# Side-chain replacements in an antibody Fv modelled against a Planctomycetota ferredoxin

A binder at this site must cover hydrophobic side chains without stranding the charged ones beside them. The target, a ferredoxin from Planctomycetota, presents helices and loops in which leucine and alanine lie among glutamate, arginine and lysine, and burying a charge without a partner carries a desolvation cost. All structures and outcomes described here are computed, not measured.

Target sequence: MSKFTHHIFVCNKCKPPKHLRDGKHDSAKLRAALKKEIKRLGLKAQVRANDSGCLDQCDDGQVVVIYPQAIWYGGVTEGDAERIIHETILAGKVLEDLQIPSERLGCGKVTKKMESESSSAPSPSS

Starting antibody Fv: VH: EVQLVESGGGLVQPGGSLRLSCAASGFTFSYDFVHWVRQAPGKGLEWVASIYLYSGRTSYADSVKGRFTISADTSKNTAYLQMNSLRAEDTAVYYCARFNAAWFLNPSNPDDGEYWGQGTLVTVSS VL: DIQMTQSPSSLSASVGDRVTITCRASQSLIYLLAWYQQKPGKAPKLLIYSASNLQSGVPSRFSGSRSGTDFTLTISSLQPEDFATYYCQQFDSKIPLWTFGQGTKVEIK

Computed backbone of the complex, before any changes:
């Protein structure tokens, strides 16, 4: 299976949405907060947090993804790190306030040519 | 060294109420789930309710929603199951179980392992 | 609702037999599955956690495996103390429910 039960990737090329670009949030602080809690819980062999580079999801930044679970979070700041570790990693809860809607992900996206039709794209709910 | 002791079971009339307690010793942490699991005479195990002690988040089986409430008092190291509007089909041995979610990912500390109480009998009968 | 379908509901076996019990989950996103043993009048005892990991103190004749949404408990050589009821239990990482299968009673032939 995978080397880690949960592998967290933090996009280091994405910026927060403009309303969160106050200079207080960056991907390095977010990754450090995740690593701090992983270490504190003794989970370094099971749970990993790495920089990823661009994940082609910058409009939803800061972006955090978790595999193999395929959980995609956007608008994430370092203040969310503890909650992600405890609720998602430990307790298995997908945090709906952070979840990127599936229609904005590759598996749920309709091709860009369908944007010109405005109402023809299927919108998966999940 | 770690112990869970259920109490509060007994005979109650239909429509009545009982409060079950699950007292823990040897536990000092906040990452635990506490579950109530019941077993009717001659029947299988049925999950009833859970609380995640980190966040206080609760979950209930459909059969008990609106009638049962799980809670915990960390100062008393005790979890509770308040059972209202009891029915004959609620007759069962009620177990509490406690496990550490971090232990489930990394079982390096045996004191954080999964533990079950001995059960307490609830009989709902006229 | 996540459903666990456990089979068989009962079986008869002799000491030394290889016994296989299966659970099928209704969804493919179950991360944490456990197997429990229960003897009459006793609380359940954890045998296997995270589908395939043997709990401390459990004999090595017990093993667990996973293929997709199908989970298997195997007893390689049944012993007299293994006659009991076995339950699978899962914790869904997306919807944290603690759901049990209906149980498999293993009886002496």
């Amino acid at each position: 299976m995978s080397k880690f039960t949960h592998h967290i990737f933090v996009c280091n090329k994405c910026k927060p949405p403009k309303h969160l670009r106050d200079g207080k949030h960056d991907s390095a602080k977010l990754r450090a907060a995740l690593k701090k809690e992983i270490k504190r819980l003794g989970l370094k062999a099971q749970v990993r947090a790495n920089d990823s580079g661009c994940l082609d999801q910058c409009d939803d930044g800061q972006v955090v993804v978790i595999y193999p679970q395929a959980i995609w979070y956007g608008g994430v700041t370092e203040g969310d790190a503890e909650r992600i570790i405890h609720e998602t990693i430990l307790a298995g809860k997908v945090l709906e306030d952070l979840q990127i809607p599936s229609e904005r992900l590759g598996c749920g996206k309709v091709t860009k040519k369908m944007e010109s039709e405005s109402s023809s794209a299927p919108s998966p709910s999940s | 060294e770690v112990q869970l002791v259920e109490s509060g079971g007994g005979l109650v009339q239909p429509g009545g109420s009982l409060r079950l307690s699950c007292a823990a010793s040897g536990f000092t942490f906040s990452y635990d789930f506490v579950h109530w699991v019941r077993q009717a005479p001659g029947k299988g195990l049925e999950w009833v309710a859970s609380i995640y002690l980190y966040s206080g988040r609760t979950s209930y089986a459909d059969s008990v929603k609106g009638r049962f409430t799980i809670s915990a008092d960390t100062s008393k190291n005790t979890a509770y199951l308040q059972m209202n509007s009891l029915r004959a089909e609620d007759t069962a041995v009620y177990y509490c179980a406690r496990f550490n979610a971090a232990w489930f990912l990394n079982p390096s500390n045996p004191d954080d392992g999964e533990y079950w109480g001995q059960g307490t009998l609830v009989t709902v009968s006229s | 609702d996540i459903q666990m379908t456990q089979s068989p509901s009962s079986l008869s076996a002799s000491v030394g037999d290889r016994v296989t019990i299966t659970c099928r989950a209704s969804q493919s996103l179950i991360y944490l599955l456990a197997w429990y043993q229960q003897k009459p009048g006793k609380a359940p005892k954890l045998l296997i956690y995270s589908a395939s990991n043997l709990q401390s103190g459990v004999p090595s004749r017990f093993s667990g495996s996973r293929s997709g949404t199908d989970f298997t408990l195997t007893i390689s050589s049944l012993q007299p103390e293994d006659f009991a009821t076995y339950y699978c239990q899962q914790f869904d990482s997306k919807i944290p429910l603690w759901t049990f299968g209906q149980g498999t009673k293993v009886e002496i032939k």

Numbering is sequential along each chain. Each trial modifies the running best, initially the starting Fv, and is compared with it.

## Heavy-chain Leu105→Thr + light-chain Tyr31→Leu

In the first trial, heavy-chain Leu105→Thr + light-chain Tyr31→Leu is strongly disfavored by the calculation. Leu105, in CDR-H3, originally lies against target His6 and Leu43, and Tyr31, in CDR-L1, against target Gln69. The variant has no reliable pose. Both side chains shrink, so lost packing is a plausible cause.

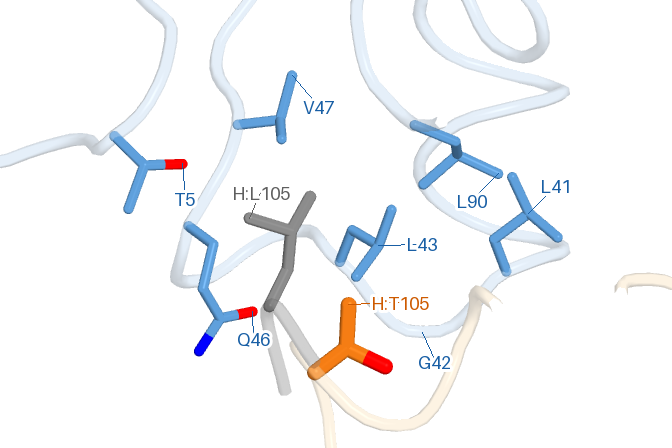
Heavy-chain Leu105→Thr is overlaid on the earlier pose near target Leu43, Gln46 and Leu90, with the old side chain gray, the new one orange and target residues blue. Each close-up shows one of several predicted models, with close polar atoms joined by dashes; the text follows the consensus of the predictions, so the two can differ.

## Heavy-chain Tyr31→Trp + light-chain Tyr31→Ser + light-chain Phe91→Val

With heavy-chain Tyr31→Trp + light-chain Tyr31→Ser + light-chain Phe91→Val, the modelled interaction gets weaker. In CDR-H1, tryptophan keeps the tyrosine's packing on target Leu41 and His86, but touches target Arg40 without the former hydrogen bond. The smaller light-chain residues give up target Gln69 and Ala91, respectively. A new contact between heavy-chain Ala102 and target Leu43 apparently fails to compensate.

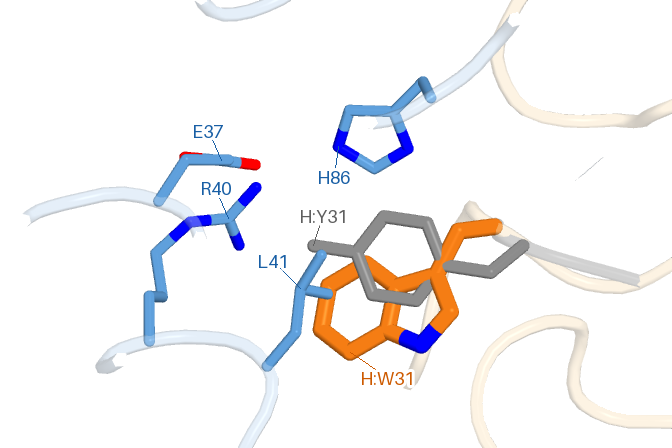
Heavy-chain Tyr31→Trp is shown with target Glu37, Arg40, Leu41 and His86.

## Heavy-chain Tyr52→Trp + Leu105→Asp

Heavy-chain Tyr52→Trp + Leu105→Asp underperforms badly in silico. Tyr52, in CDR-H2, hydrogen-bonds to the backbone of target His86 and rests against target Glu87 and Ala91. The variant cannot be placed with confidence. Tryptophan lacks the hydroxyl, and aspartate would bring a charge beside target Leu43; either could be responsible.

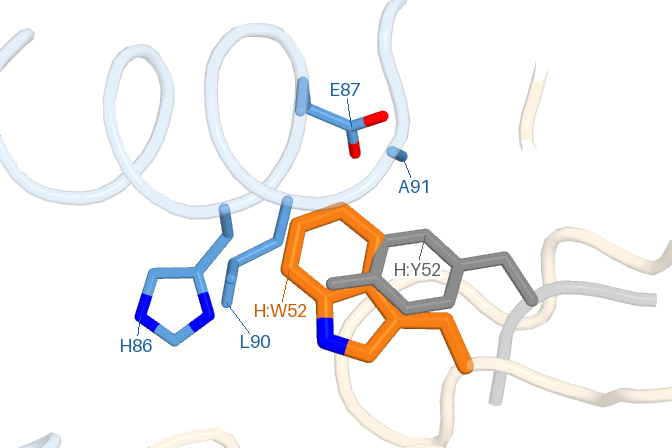
Heavy-chain Tyr52→Trp is shown with target His86, Glu87, Leu90 and Ala91.

## Heavy-chain Phe33→Trp + Tyr52→Ser

The pair heavy-chain Phe33→Trp + Tyr52→Ser is expected to hurt severely. Both original rings, from CDR-H1 and CDR-H2, meet target Ala91, and no dependable pose emerges without them. Serine is probably too short to reach the backbone as tyrosine does, while tryptophan may crowd the alanine.

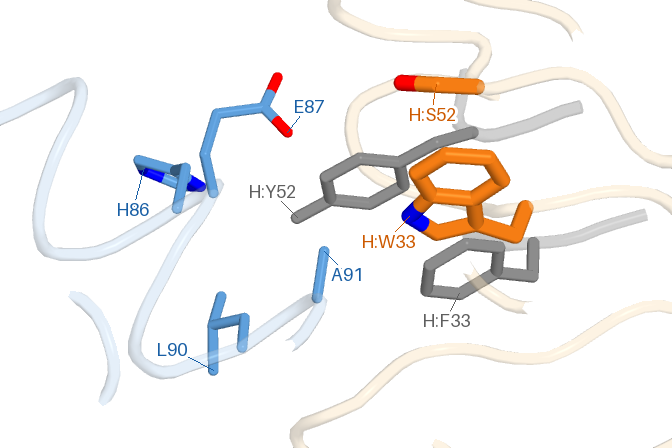
Heavy-chain Phe33→Trp + Tyr52→Ser is overlaid on the earlier pose near target His86, Glu87, Leu90 and Ala91.

## Light-chain Asp92→Gln

Light-chain Asp92→Gln leaves the modelled interaction essentially unchanged and is not retained. The CDR-L3 aspartate only grazes target Gly92, and glutamine finds no lasting partner, suggesting that this charge matters little. Heavy-chain Tyr52 also loses its packing on target Glu87, with no evident cost.

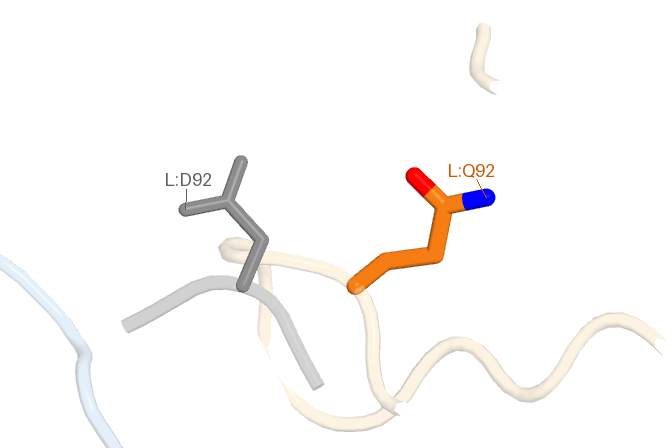
Light-chain Asp92→Gln is shown with no target residue near enough to be drawn.

## Heavy-chain Tyr31→Lys + Ser55→Phe + Asn106→His

The calculation heavily disfavors heavy-chain Tyr31→Lys + Ser55→Phe + Asn106→His. The original residues hydrogen-bond to target Arg40, Glu87 and the Gly42 backbone, respectively, whereas the variant's pose is uncertain. Lysine might repel Arg40, and phenylalanine cannot donate a hydrogen bond to Glu87, but the effects cannot be separated.

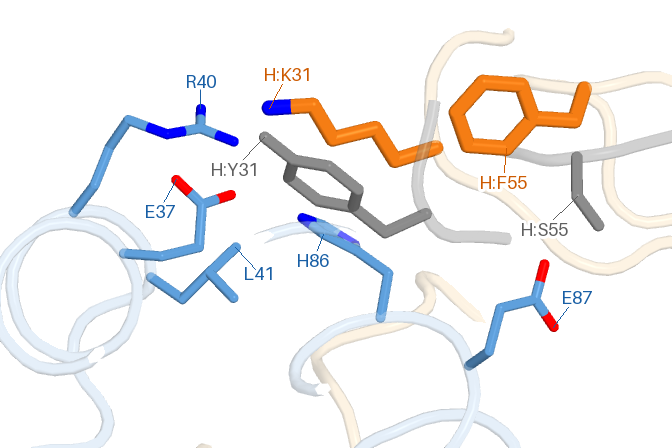
Heavy-chain Tyr31→Lys + Ser55→Phe is overlaid on the earlier pose near target Arg40, His86 and Glu87.

## Heavy-chain Ser55→Asn

On its own, heavy-chain Ser55→Asn makes the modelled interaction much weaker. The CDR-H2 serine hydrogen-bonds to target Glu87, and the asparagine variant yields no trustworthy pose. Since asparagine is also a donor, the position seems to need serine's small size or geometry as well as its polarity.

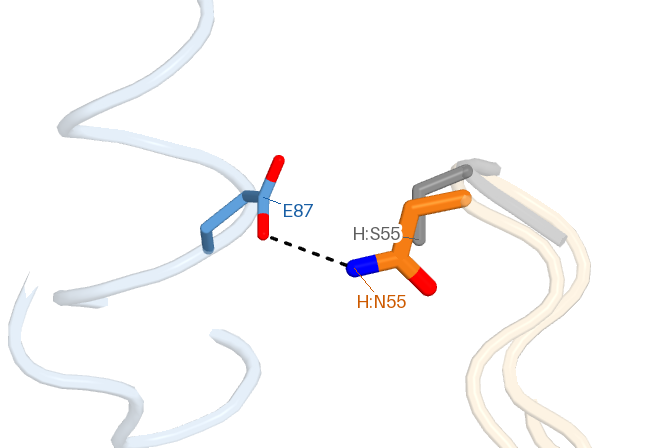
Heavy-chain Ser55→Asn is shown with target Glu87.

## Heavy-chain Tyr52→Trp + Arg57→Met

Heavy-chain Tyr52→Trp + Arg57→Met is expected to hurt greatly. Arg57, in CDR-H2, forms a salt bridge with target Glu87 while lying against the like-charged target Lys93. Methionine would remove both attraction and repulsion, but no pose is secure, and the accompanying loss of the Tyr52 hydroxyl obscures its contribution.

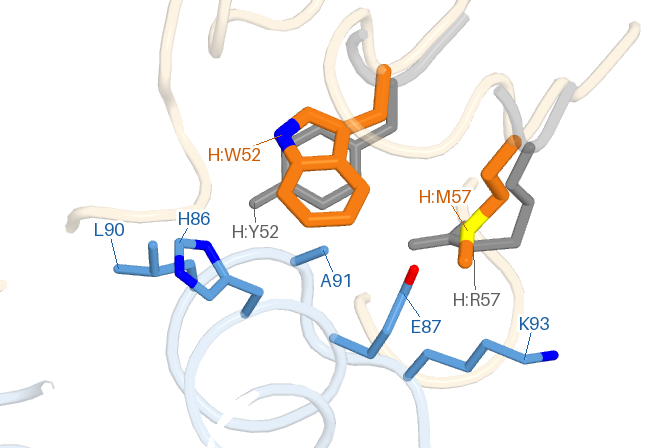
Heavy-chain Tyr52→Trp + Arg57→Met is overlaid on the earlier pose near target His86, Glu87, Ala91 and Lys93.

## Heavy-chain Tyr52→Phe + Tyr54→Lys

In silico, heavy-chain Tyr52→Phe + Tyr54→Lys underperforms. Tyr54, also in CDR-H2, originally hydrogen-bonds to target Glu82 and lies against it and target His86. The variant adopts a different pose, with Phe52 on target Gly42 and Lys54 making no persistent contact. Together the tyrosines therefore appear to set the antibody's position on the helix.

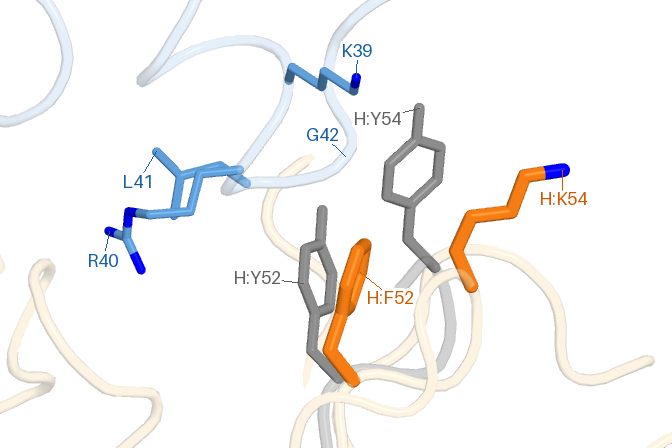
Heavy-chain Tyr52→Phe + Tyr54→Lys is shown near target Lys39, Arg40, Leu41 and Gly42, with the old binder overlaid on the new pose.

## Heavy-chain Tyr54→Ser

Heavy-chain Tyr54→Ser is sharply disfavored by the calculation. The tyrosine's contacts with target Glu82 and His86 give way to an unresolved pose. Serine keeps a hydroxyl but has neither the reach nor the surface of the ring, which probably explains the loss.

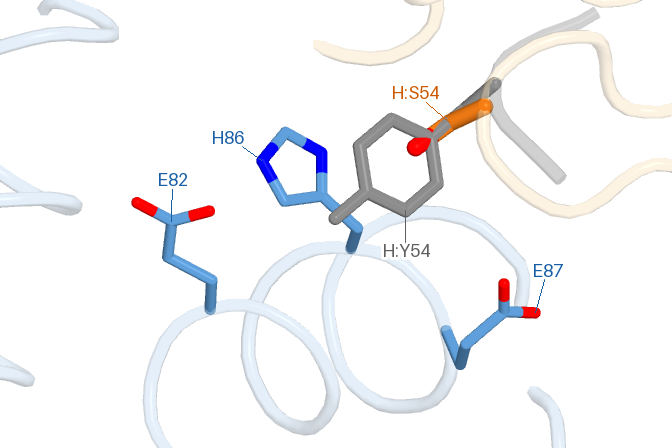
Heavy-chain Tyr54→Ser is shown with target Glu82, His86 and Glu87.

## Heavy-chain Tyr31→Asn + light-chain Ser93→Arg

Heavy-chain Tyr31→Asn + light-chain Ser93→Arg outperforms the running best in silico and takes its place. Asn31 gives up target Arg40 and Leu41 but stays against target His86, now with a hydrogen bond. In CDR-L3, Ser93 only brushes target residues 91 to 94, whereas the longer arginine hydrogen-bonds to the backbone of target Leu90 and lies on target Ala91. Backbone carbonyls at a helix end are good partners for arginine, although neither replacement can be credited alone.

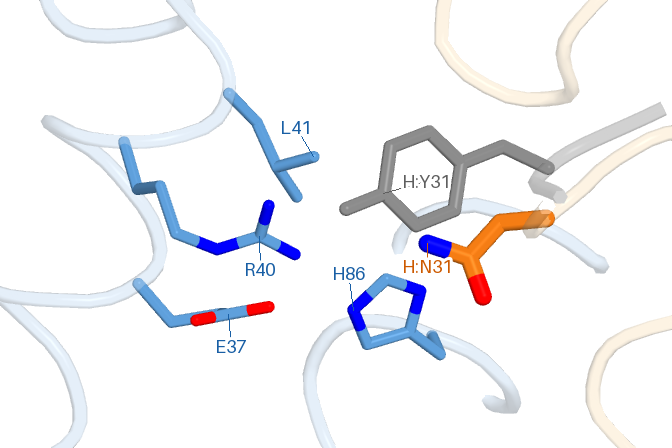
Heavy-chain Tyr31→Asn is shown with target Glu37, Arg40, Leu41 and His86.

## Heavy-chain Tyr54→Val

The modelled interaction gets far weaker with heavy-chain Tyr54→Val. In the running best, Tyr54 spreads across target Glu82, Arg83, His86 and Glu87, now without its hydrogen bond. Valine gives no credible pose, suggesting that a broad ring matters here and that hydrophobicity alone is insufficient.

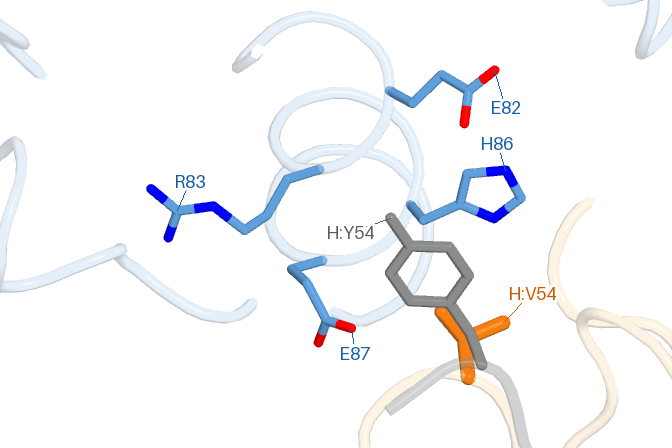
Heavy-chain Tyr54→Val is shown with target Glu82, Arg83, His86 and Glu87.

## Light-chain Lys94→Ser

Light-chain Lys94→Ser is expected to help, and joins the running best. This CDR-L3 position keeps its backbone-to-backbone hydrogen bond with target Ala91, while its packing moves from target Gly92 to Lys93. Removing a positive charge near that lysine may relieve repulsion, though the contacts do not establish this.

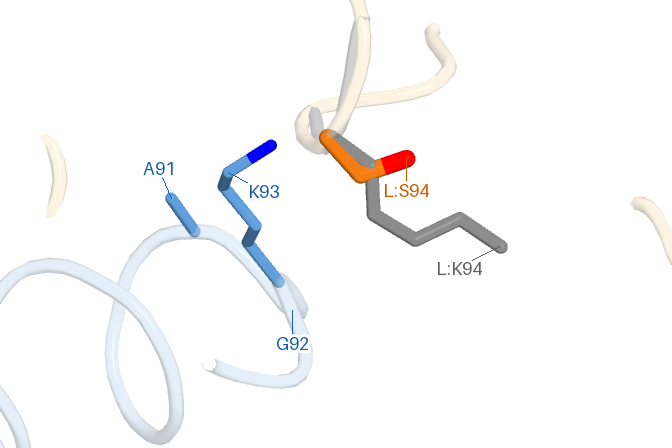
Light-chain Lys94→Ser is shown with target Ala91, Gly92 and Lys93.

## Heavy-chain Phe33→Pro + Ala102→Gly + Leu105→Ser

Heavy-chain Phe33→Pro + Ala102→Gly + Leu105→Ser underperforms by a wide margin in silico. Beforehand, Phe33 lightly touches target Ala91, Ala102 skims target Leu43 and Leu90, and Leu105 sits against target Leu43 and Gln46. No convincing pose remains. All these replacements remove nonpolar surface, and proline and glycine may also alter loop conformation.

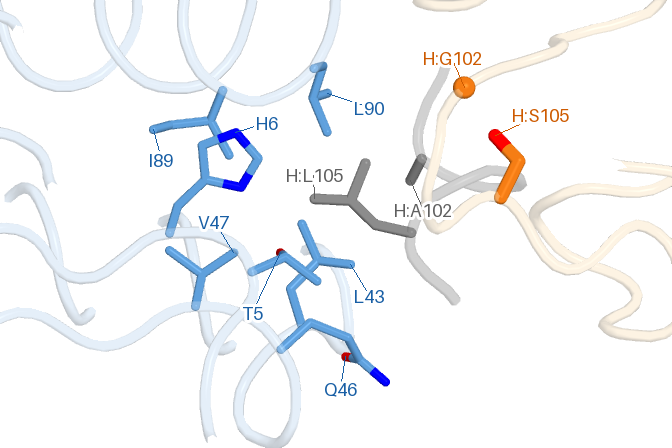
Heavy-chain Ala102→Gly + Leu105→Ser is overlaid on the earlier pose near target His6, Leu43, Gln46 and Leu90.

## Heavy-chain Tyr54→Gln + Ser55→Tyr + light-chain Ser94→Gln

The combination heavy-chain Tyr54→Gln + Ser55→Tyr + light-chain Ser94→Gln is strongly disfavored by the calculation. Gln54 hydrogen-bonds to target Glu82 but packs only against target His86. Tyr55 leans on target His86 and Glu87 without serine's hydrogen bond, and heavy-chain Arg57 loses its packing on target Lys93. Light-chain Gln94 keeps the bond to target Ala91 and adds one to the target Gly92 backbone. The new hydrogen bonds apparently cannot offset the disruption in CDR-H2.

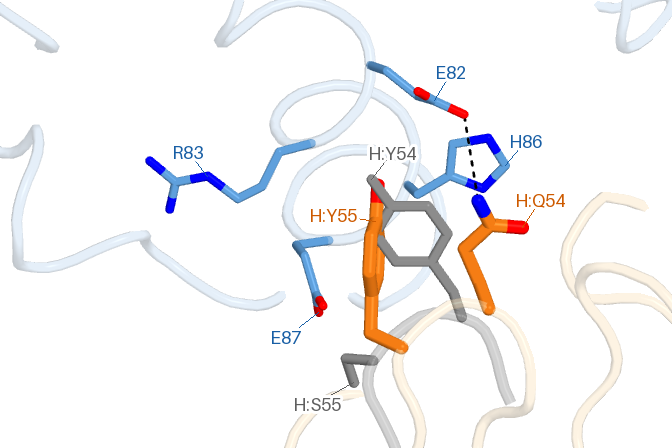
Heavy-chain Tyr54→Gln + Ser55→Tyr is shown with target Glu82, Arg83, His86 and Glu87.

## Heavy-chain Tyr52→Arg

Heavy-chain Tyr52→Arg is expected to hurt considerably. The tyrosine bonds to the target His86 backbone and covers target Ala91; with arginine, the pose is indeterminate despite the nearby target Glu87. The position seems to need a hydroxyl held on a rigid ring, which none of its replacements supplies.

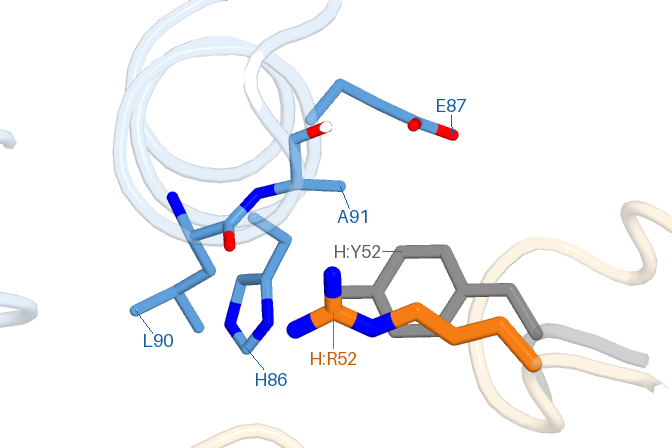
Heavy-chain Tyr52→Arg is overlaid on the earlier pose near target His86, Glu87, Leu90 and Ala91.

## Heavy-chain Ser30→Glu + Phe99→Val + Asn106→Arg

With heavy-chain Ser30→Glu + Phe99→Val + Asn106→Arg, the modelled interaction gets stronger, and all are retained. In CDR-H1, Glu30 forms a salt bridge with target Arg40 where serine had no steady partner, although it also approaches the like-charged target Glu37. In CDR-H3, Arg106 preserves asparagine's bond to the target Gly42 backbone and its contact with target Gln46, and adds packing on target Gly42 and Leu43. Position 99 has no stable target contact before or after. Heavy-chain Phe33 settles onto target Ala91, and heavy-chain Leu105 gains target His6 and Leu90. The salt bridge and fuller packing plausibly contribute, but their shares are unknown.

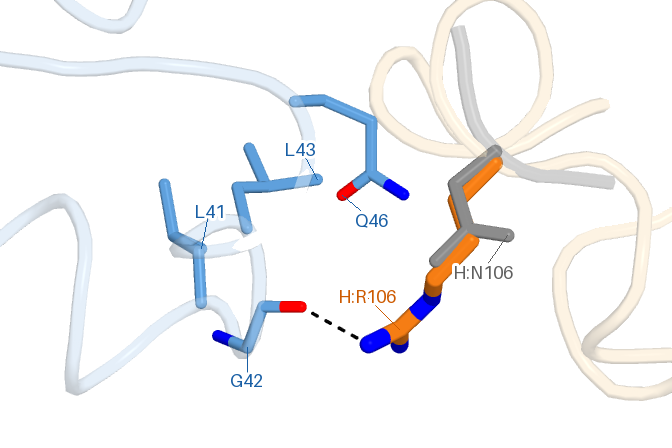
Heavy-chain Asn106→Arg is shown near target Leu41, Gly42, Leu43 and Gln46, with the old binder overlaid on the new pose.

## The resulting design

The best design overall carries heavy-chain Ser30→Glu + Tyr31→Asn + Phe99→Val + Asn106→Arg and light-chain Ser93→Arg + Lys94→Ser. It far outperforms the starting Fv in silico, and its interface is predicted with confidence.

Final sequence: VH: EVQLVESGGGLVQPGGSLRLSCAASGFTFENDFVHWVRQAPGKGLEWVASIYLYSGRTSYADSVKGRFTISADTSKNTAYLQMNSLRAEDTAVYYCARVNAAWFLRPSNPDDGEYWGQGTLVTVSS VL: DIQMTQSPSSLSASVGDRVTITCRASQSLIYLLAWYQQKPGKAPKLLIYSASNLQSGVPSRFSGSRSGTDFTLTISSLQPEDFATYYCQQFDRSIPLWTFGQGTKVEIK

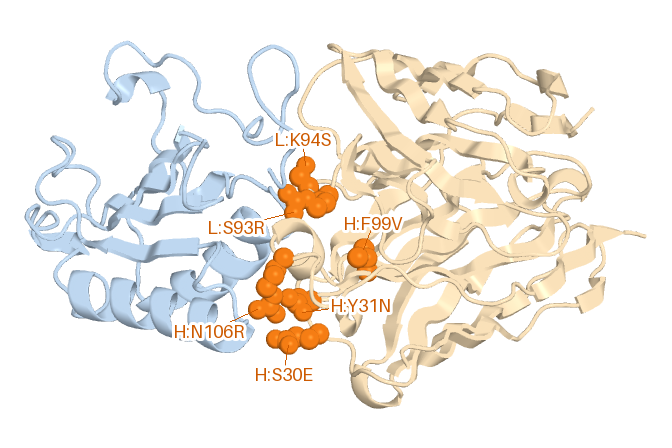
The final complex is shown with the target pale blue, the binder pale orange and the side chains that differ from the start as orange spheres.

## What the target asks of a binder

The predictions favor keeping CDR-H2 intact against the target helix bearing His86 and Glu87. Heavy-chain position 52 calls for tyrosine to reach the backbone, position 54 for a broad ring, and position 55 for a small hydroxyl beside target Glu87. Single replacements support each preference. Heavy-chain Arg57 supplies a salt bridge to the same glutamate, but is never tested alone.

Nonpolar side chains appear to suit target Leu43, Leu90 and Ala91, which heavy-chain Leu105, Ala101 and Phe33 cover between them. At the edges, the favored combinations offer backbone hydrogen bonds from heavy-chain Arg106 and light-chain Arg93, place heavy-chain Glu30 opposite target Arg40, and rest heavy-chain Asn31 on target His86. Light-chain position 94 bonds through its backbone and does better in the calculation with serine than with lysine.

The predictions argue against replacing the tyrosines at heavy-chain 52 and 54, enlarging heavy-chain Ser55 and, on evidence from combined replacements only, making heavy-chain Leu105 small or polar. They favor adding polar contacts around this core while leaving its packing undisturbed.